# Fitting a nanobody to a guanylyltransferase

An arginine sits in a loop of 2-phospho-L-lactate guanylyltransferase from Actinomycetota, a lone positive charge in an otherwise largely nonpolar and acidic patch. That patch is our target site.

Target sequence: MTHSIAVLIPVKSFADAKHRLAEVMGANERAALARNMAETVIAAAAPLPVTVVCDDQQVADWATGQGAAVVWADQPGLNAAVQCGVTALAAQGVAQVVVAHGDLPRATQLAPCAEFVGVTLVPDRHNDGTPVAVVPAEAGFVFAYGPGSYAKHVAEAERLGLPWRSLRDPDLGHDVDEPDDLEGAGL

Starting nanobody: QVQLVESGGGLVQAGGSLRLSCAVSGRIPQTYTIGWFRQAPGKEREFVAGINLLFIRTYVADSAKGRFTISRDNAKNSVYLQMDSLKPEDTALYYCAALKWSPNGNAYSETDYAYWGQGTQVTVSS

Nothing here is measured: a model predicts every structure and every effect on binding. Numbering runs sequentially along each chain, without an antibody scheme. All replacements are in the nanobody, and each round is compared with the working design, the best so far.

## 1. What does Pro29→Leu/Lys100→Arg do?

The pair brings a large predicted gain and is carried forward. The starting nanobody cannot be placed reliably on the target, but this variant can. In CDR1, Leu29 forms a backbone-to-backbone hydrogen bond with target Leu182 and rests against target Gly184. In CDR3, Arg100 makes a salt bridge with target Glu29 and a hydrogen bond to the backbone of target Val24.

Removing proline may free the loop's backbone, while arginine offers more hydrogen-bond donors than lysine. Their contributions cannot be separated here.

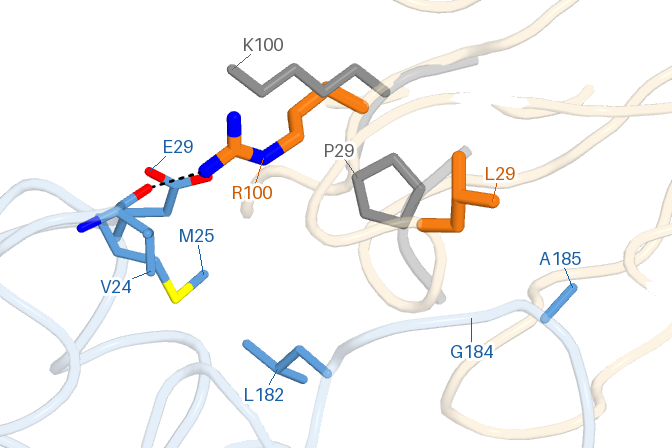
Pro29→Leu/Lys100→Arg near target Val24, Glu29, Leu182 and Gly184, with old side chains gray, new ones orange and target residues blue. Dashes in these pictures mark polar contacts in a single prediction; the text goes by what most predictions agree on, which may be fewer bonds.

## 2. How does Thr31→Phe/Ile56→Glu fare?

It ranks far worse. Binder position 31 trades target Leu182 for Leu21 and Met25. In CDR2, Glu56 gains a salt bridge with target Arg106 but sits near the negative charge of target Asp171. Binder Arg27 and Ile28 also lose packing. Charge repulsion, a bulky ring displacing CDR1, or both could be responsible.

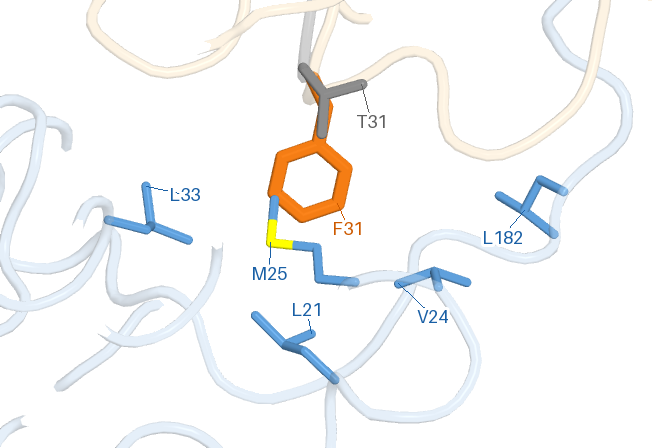
Thr31→Phe beside target Leu21, Met25 and Leu182.

## 3. What happens with Arg27→Tyr/Gln30→Met?

The calculation strongly disfavors it and finds no dependable binding arrangement. In the working design, Arg27 forms a salt bridge with target Glu183, while Gln30 hydrogen-bonds to the target's Arg106, His174 and backbone at Asp181 and Glu183. Tyrosine lacks the charge and methionine lacks the amide, so either loss could matter.

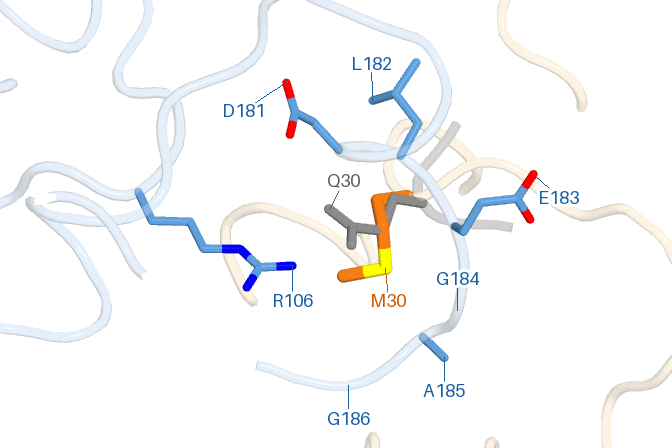
Gln30→Met, laid onto the earlier design's pose, near target Arg106, Asp181 and Glu183.

## 4. Where does Ile28→Gly/Trp101→Asp rank?

It ranks far below the working design, and its placement becomes uncertain. Binder Ile28 normally nestles among target Val24, Pro179, Leu182 and Glu183, while Trp101 covers the target helix at Ala32, Leu33 and Asn36. Glycine removes a side chain and aspartate brings charge to a mostly nonpolar surface, plausibly weakening both patches.

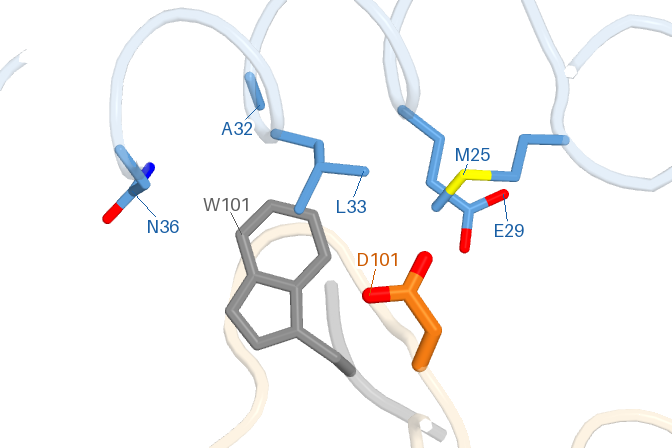
Trp101→Asp, overlaid on the earlier pose, by target Ala32, Leu33 and Asn36.

## 5. What follows from Leu29→Thr/Phe55→Val?

A large predicted loss follows, with no trustworthy pose. Beforehand, binder Leu29 touches target Gly184, and binder Phe55 spans the target's Leu33, Asn36, Met37 and Pro105. Valine is probably too short to bridge helix and loop as the ring does, although threonine may share the blame.

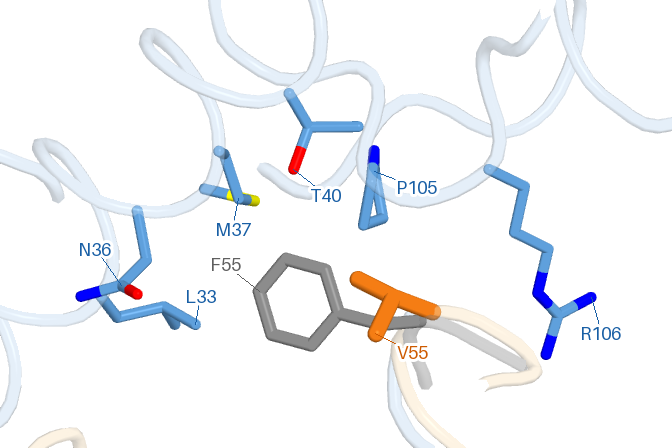
Phe55→Val, placed in the earlier pose, among target Leu33, Asn36, Met37 and Pro105.

## 6. How does Gln30→Gly/Ile56→Gly compare?

This pair is predicted to be very damaging, and the model cannot settle the nanobody's position. Glycine strips away both Gln30's side-chain hydrogen bonds and Ile56's packing against target Arg106. It may also loosen the binder's loops, making them costlier to order on binding.

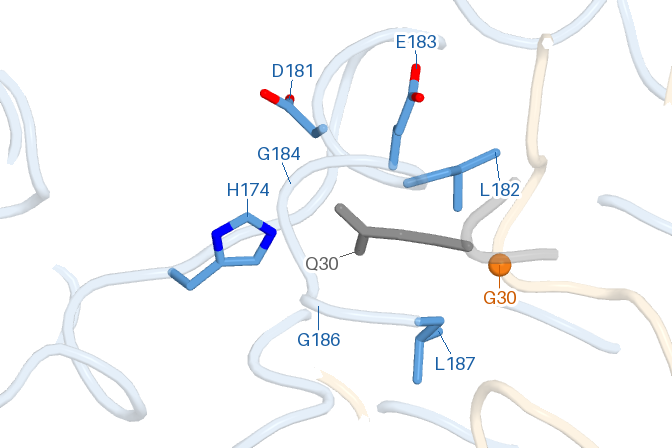
Gln30→Gly near target His174, Asp181, Leu182 and Glu183.

## 7. What is the effect of Trp101→Ile?

It is predicted to destabilize the complex greatly, leaving no reliable pose. This time the effect belongs to one residue. Isoleucine is still hydrophobic, so greasiness alone seems insufficient: target Ala32, Leu33 and Asn36 probably suit tryptophan's broad, flat ring.

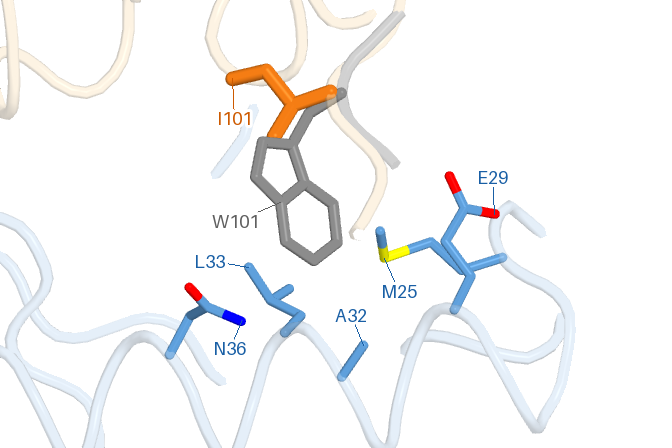
Trp101→Ile, superimposed on the earlier pose, facing target Ala32, Leu33 and Asn36.

## 8. What does Thr31→Leu change?

The calculation favors it, and Leu31 joins the working design. Threonine touches only target Leu182, whereas leucine keeps that contact and also reaches target Met25. Binder Ile28 gives up its packing against target Glu183.

A medium-sized nonpolar side chain seems to suit the space between the target's methionine and leucine. Phenylalanine in round 2 also reaches Met25 but leaves Leu182, although its companion replacement clouds the comparison.

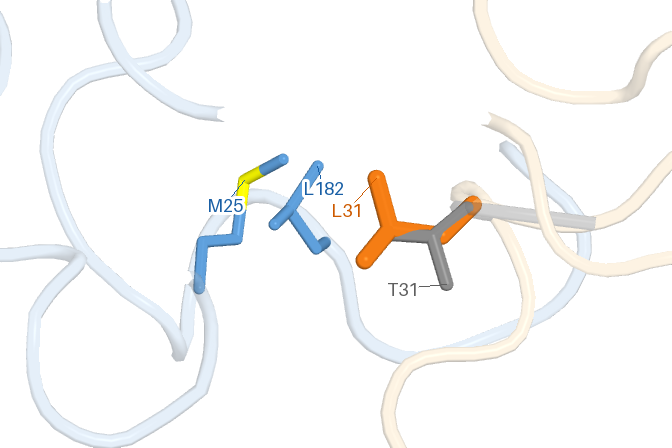
Thr31→Leu with target Met25 and Leu182.

## 9. How does Leu54→Asn turn out?

It is a large predicted loss, and the binding geometry becomes unclear. Binder Leu54 lies against target Pro105 and Leu182, with its backbone hydrogen-bonded to target Arg106. Asparagine is similar in size but polar, which suggests that this spot between target loops needs a nonpolar surface.

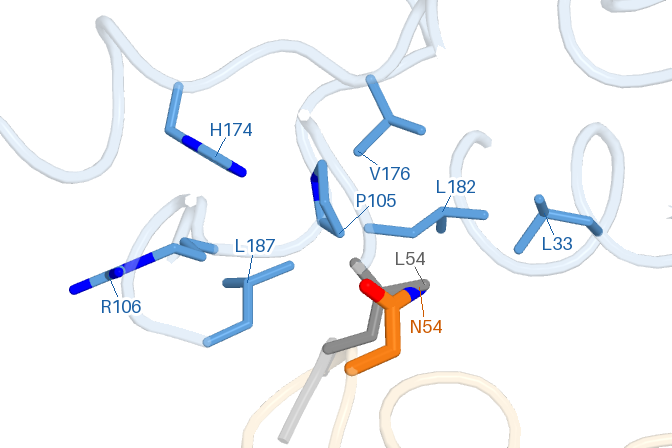
Leu54→Asn, set onto the earlier pose, near target Pro105, Arg106 and Leu182.

## 10. What comes of Arg27→His/Leu29→Gln?

The variant is strongly disfavored by the calculation. Binder His27 makes no consistent target contact, so the salt bridge to target Glu183 disappears. Binder Gln29 touches that glutamate but lacks leucine's backbone bond to target Leu182 and its packing with target Gly184.

Nearby, binder Ile28 loses target Pro179, and binder Gln30 loses its bond to the backbone of target Asp181. The disturbance appears to spread along CDR1.

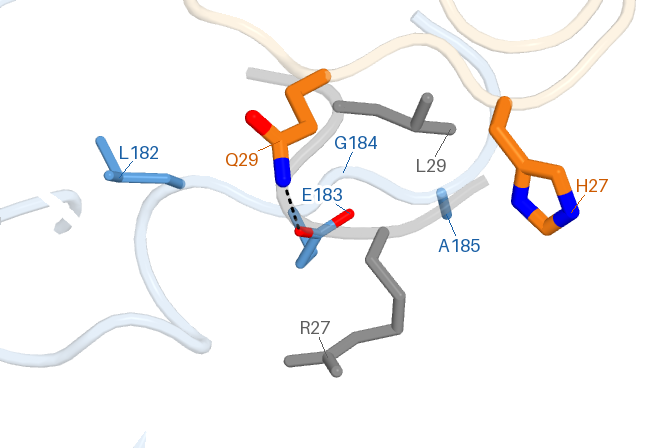
Arg27→His/Leu29→Gln alongside target Leu182, Glu183 and Gly184.

## 11. What does Leu29→Gln do alone?

It ranks worse than the working design. The backbone bond to target Leu182 survives, but the contact with target Gly184 goes, and binder Ile28 again loses target Pro179. The predicted loss is smaller than in round 10, suggesting that replacing Arg27 adds a cost there.

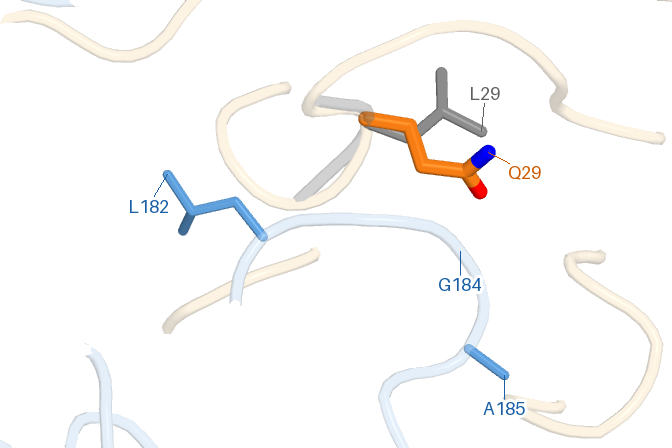
Leu29→Gln next to target Leu182, Gly184 and Ala185.

## 12. Where does Leu29→Val land?

Valine is disfavored by the calculation too. It keeps the backbone bond to target Leu182 but no longer touches target Gly184. Binder Gln30 gains a hydrogen bond to that glycine's backbone, while binder Ile28 loses target Pro179. Since both polar glutamine and shorter valine fall behind, leucine may offer a useful combination of reach and nonpolar shape.

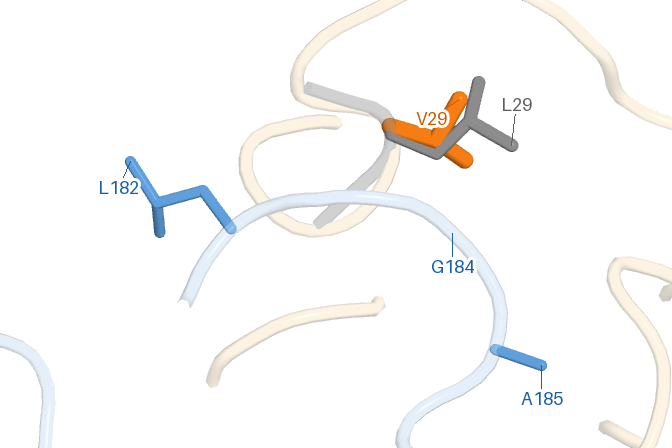
Leu29→Val beside target Leu182, Gly184 and Ala185.

## 13. How does Ile28→Met/Leu53→Val perform?

The result is a predicted loss. Binder Met28 retains isoleucine's contacts and adds packing against target Glu183. Binder Val53 keeps the backbone bond to target Arg106 but swaps target Ala185 for Leu187, and the nanobody's framework residue Asn77 loses target Gly184. These modest shifts do not clearly explain the result.

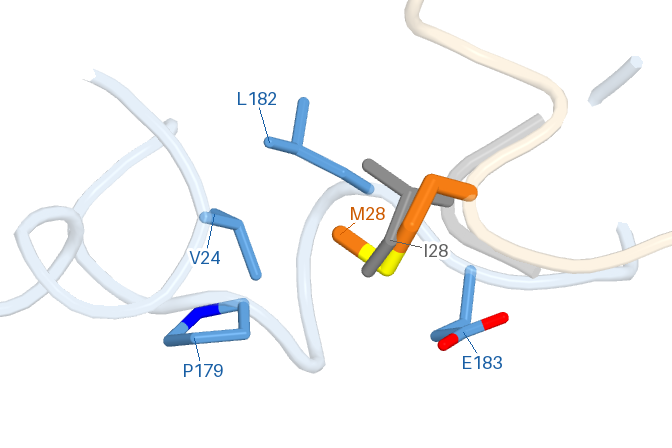
Ile28→Met among target Val24, Pro179, Leu182 and Glu183.

## 14. What happens with Trp101→Arg?

It is predicted to be highly damaging, and no convincing pose emerges. In the working design, tryptophan covers target Met25, Ala32, Leu33 and Asn36. Arginine is also large, but its charged, flexible side chain is probably a poor substitute for the ring, even with target Glu29 nearby.

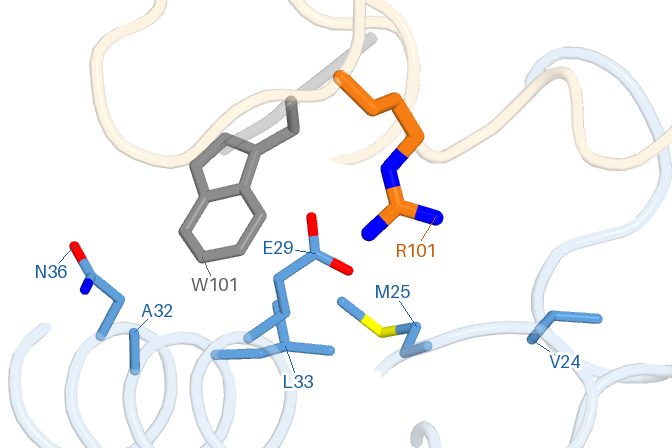
Trp101→Arg, laid onto the earlier pose, near target Met25, Glu29, Ala32, Leu33 and Asn36.

## 15. How does Ile28→Ser/Arg100→Met fare?

It ranks far worse and cannot be positioned with confidence. Serine is small and polar where isoleucine meets target Val24, Pro179 and Leu182. Methionine cannot reproduce arginine's salt bridge to target Glu29 or its hydrogen bond to the backbone of target Val24. Either replacement could account for the drop.

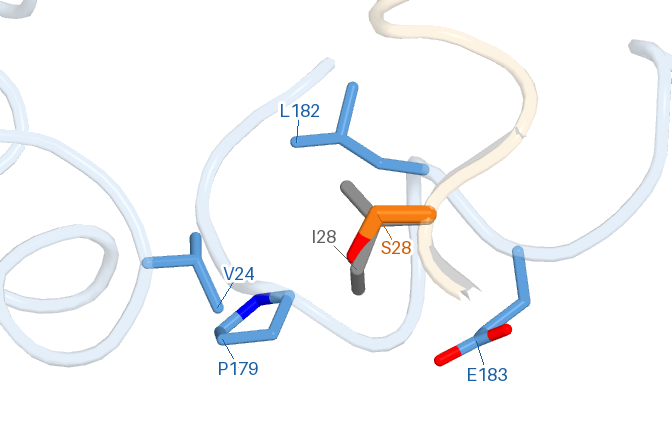
Ile28→Ser, overlaid on the earlier pose, by target Val24, Pro179 and Leu182.

## What does this target want?

The best design carries Pro29→Leu/Thr31→Leu/Lys100→Arg. It ranks far better than the start, and its interface is predicted with confidence.

Final sequence: QVQLVESGGGLVQAGGSLRLSCAVSGRILQLYTIGWFRQAPGKEREFVAGINLLFIRTYVADSAKGRFTISRDNAKNSVYLQMDSLKPEDTALYYCAALRWSPNGNAYSETDYAYWGQGTQVTVSS

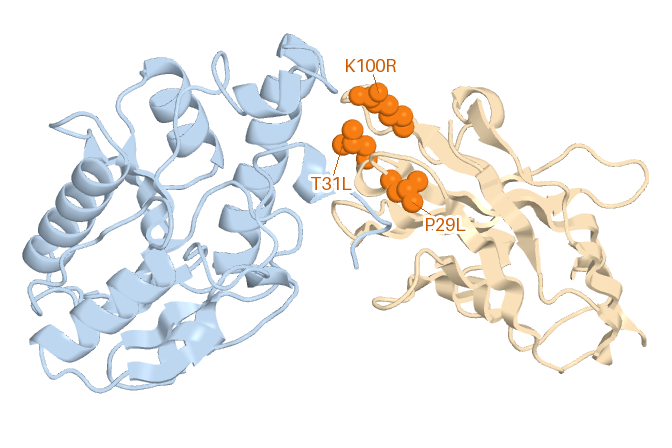
The whole final complex, with the target pale blue, the binder pale orange and side chains that differ from the start as orange spheres.

The predictions favor a CDR1 that follows the target's C-terminal stretch, with backbone hydrogen bonds around target Leu182 and nonpolar packing from Ile28, Leu29 and Leu31. In CDR2, they favor nonpolar residues at positions 53 to 56, around target Pro105 and Arg106, with Phe55 reaching the neighboring helix. In CDR3, Trp101's broad ring covers that helix.

Polar partners complete the modelled fit: binder Arg27 with target Glu183, binder Arg100 with target Glu29, and binder Gln30 with target Arg106 and His174. Framework Arg72 and Asn77 also contact the target but are never varied.

Single replacements support the choices at binder positions 29, 31, 54 and 101, while the others rest on paired changes. Overall, the predictions argue against shrinking the aromatic residues, putting polar groups on the nonpolar patches, removing the polar partners, or placing a negative charge near target Asp171.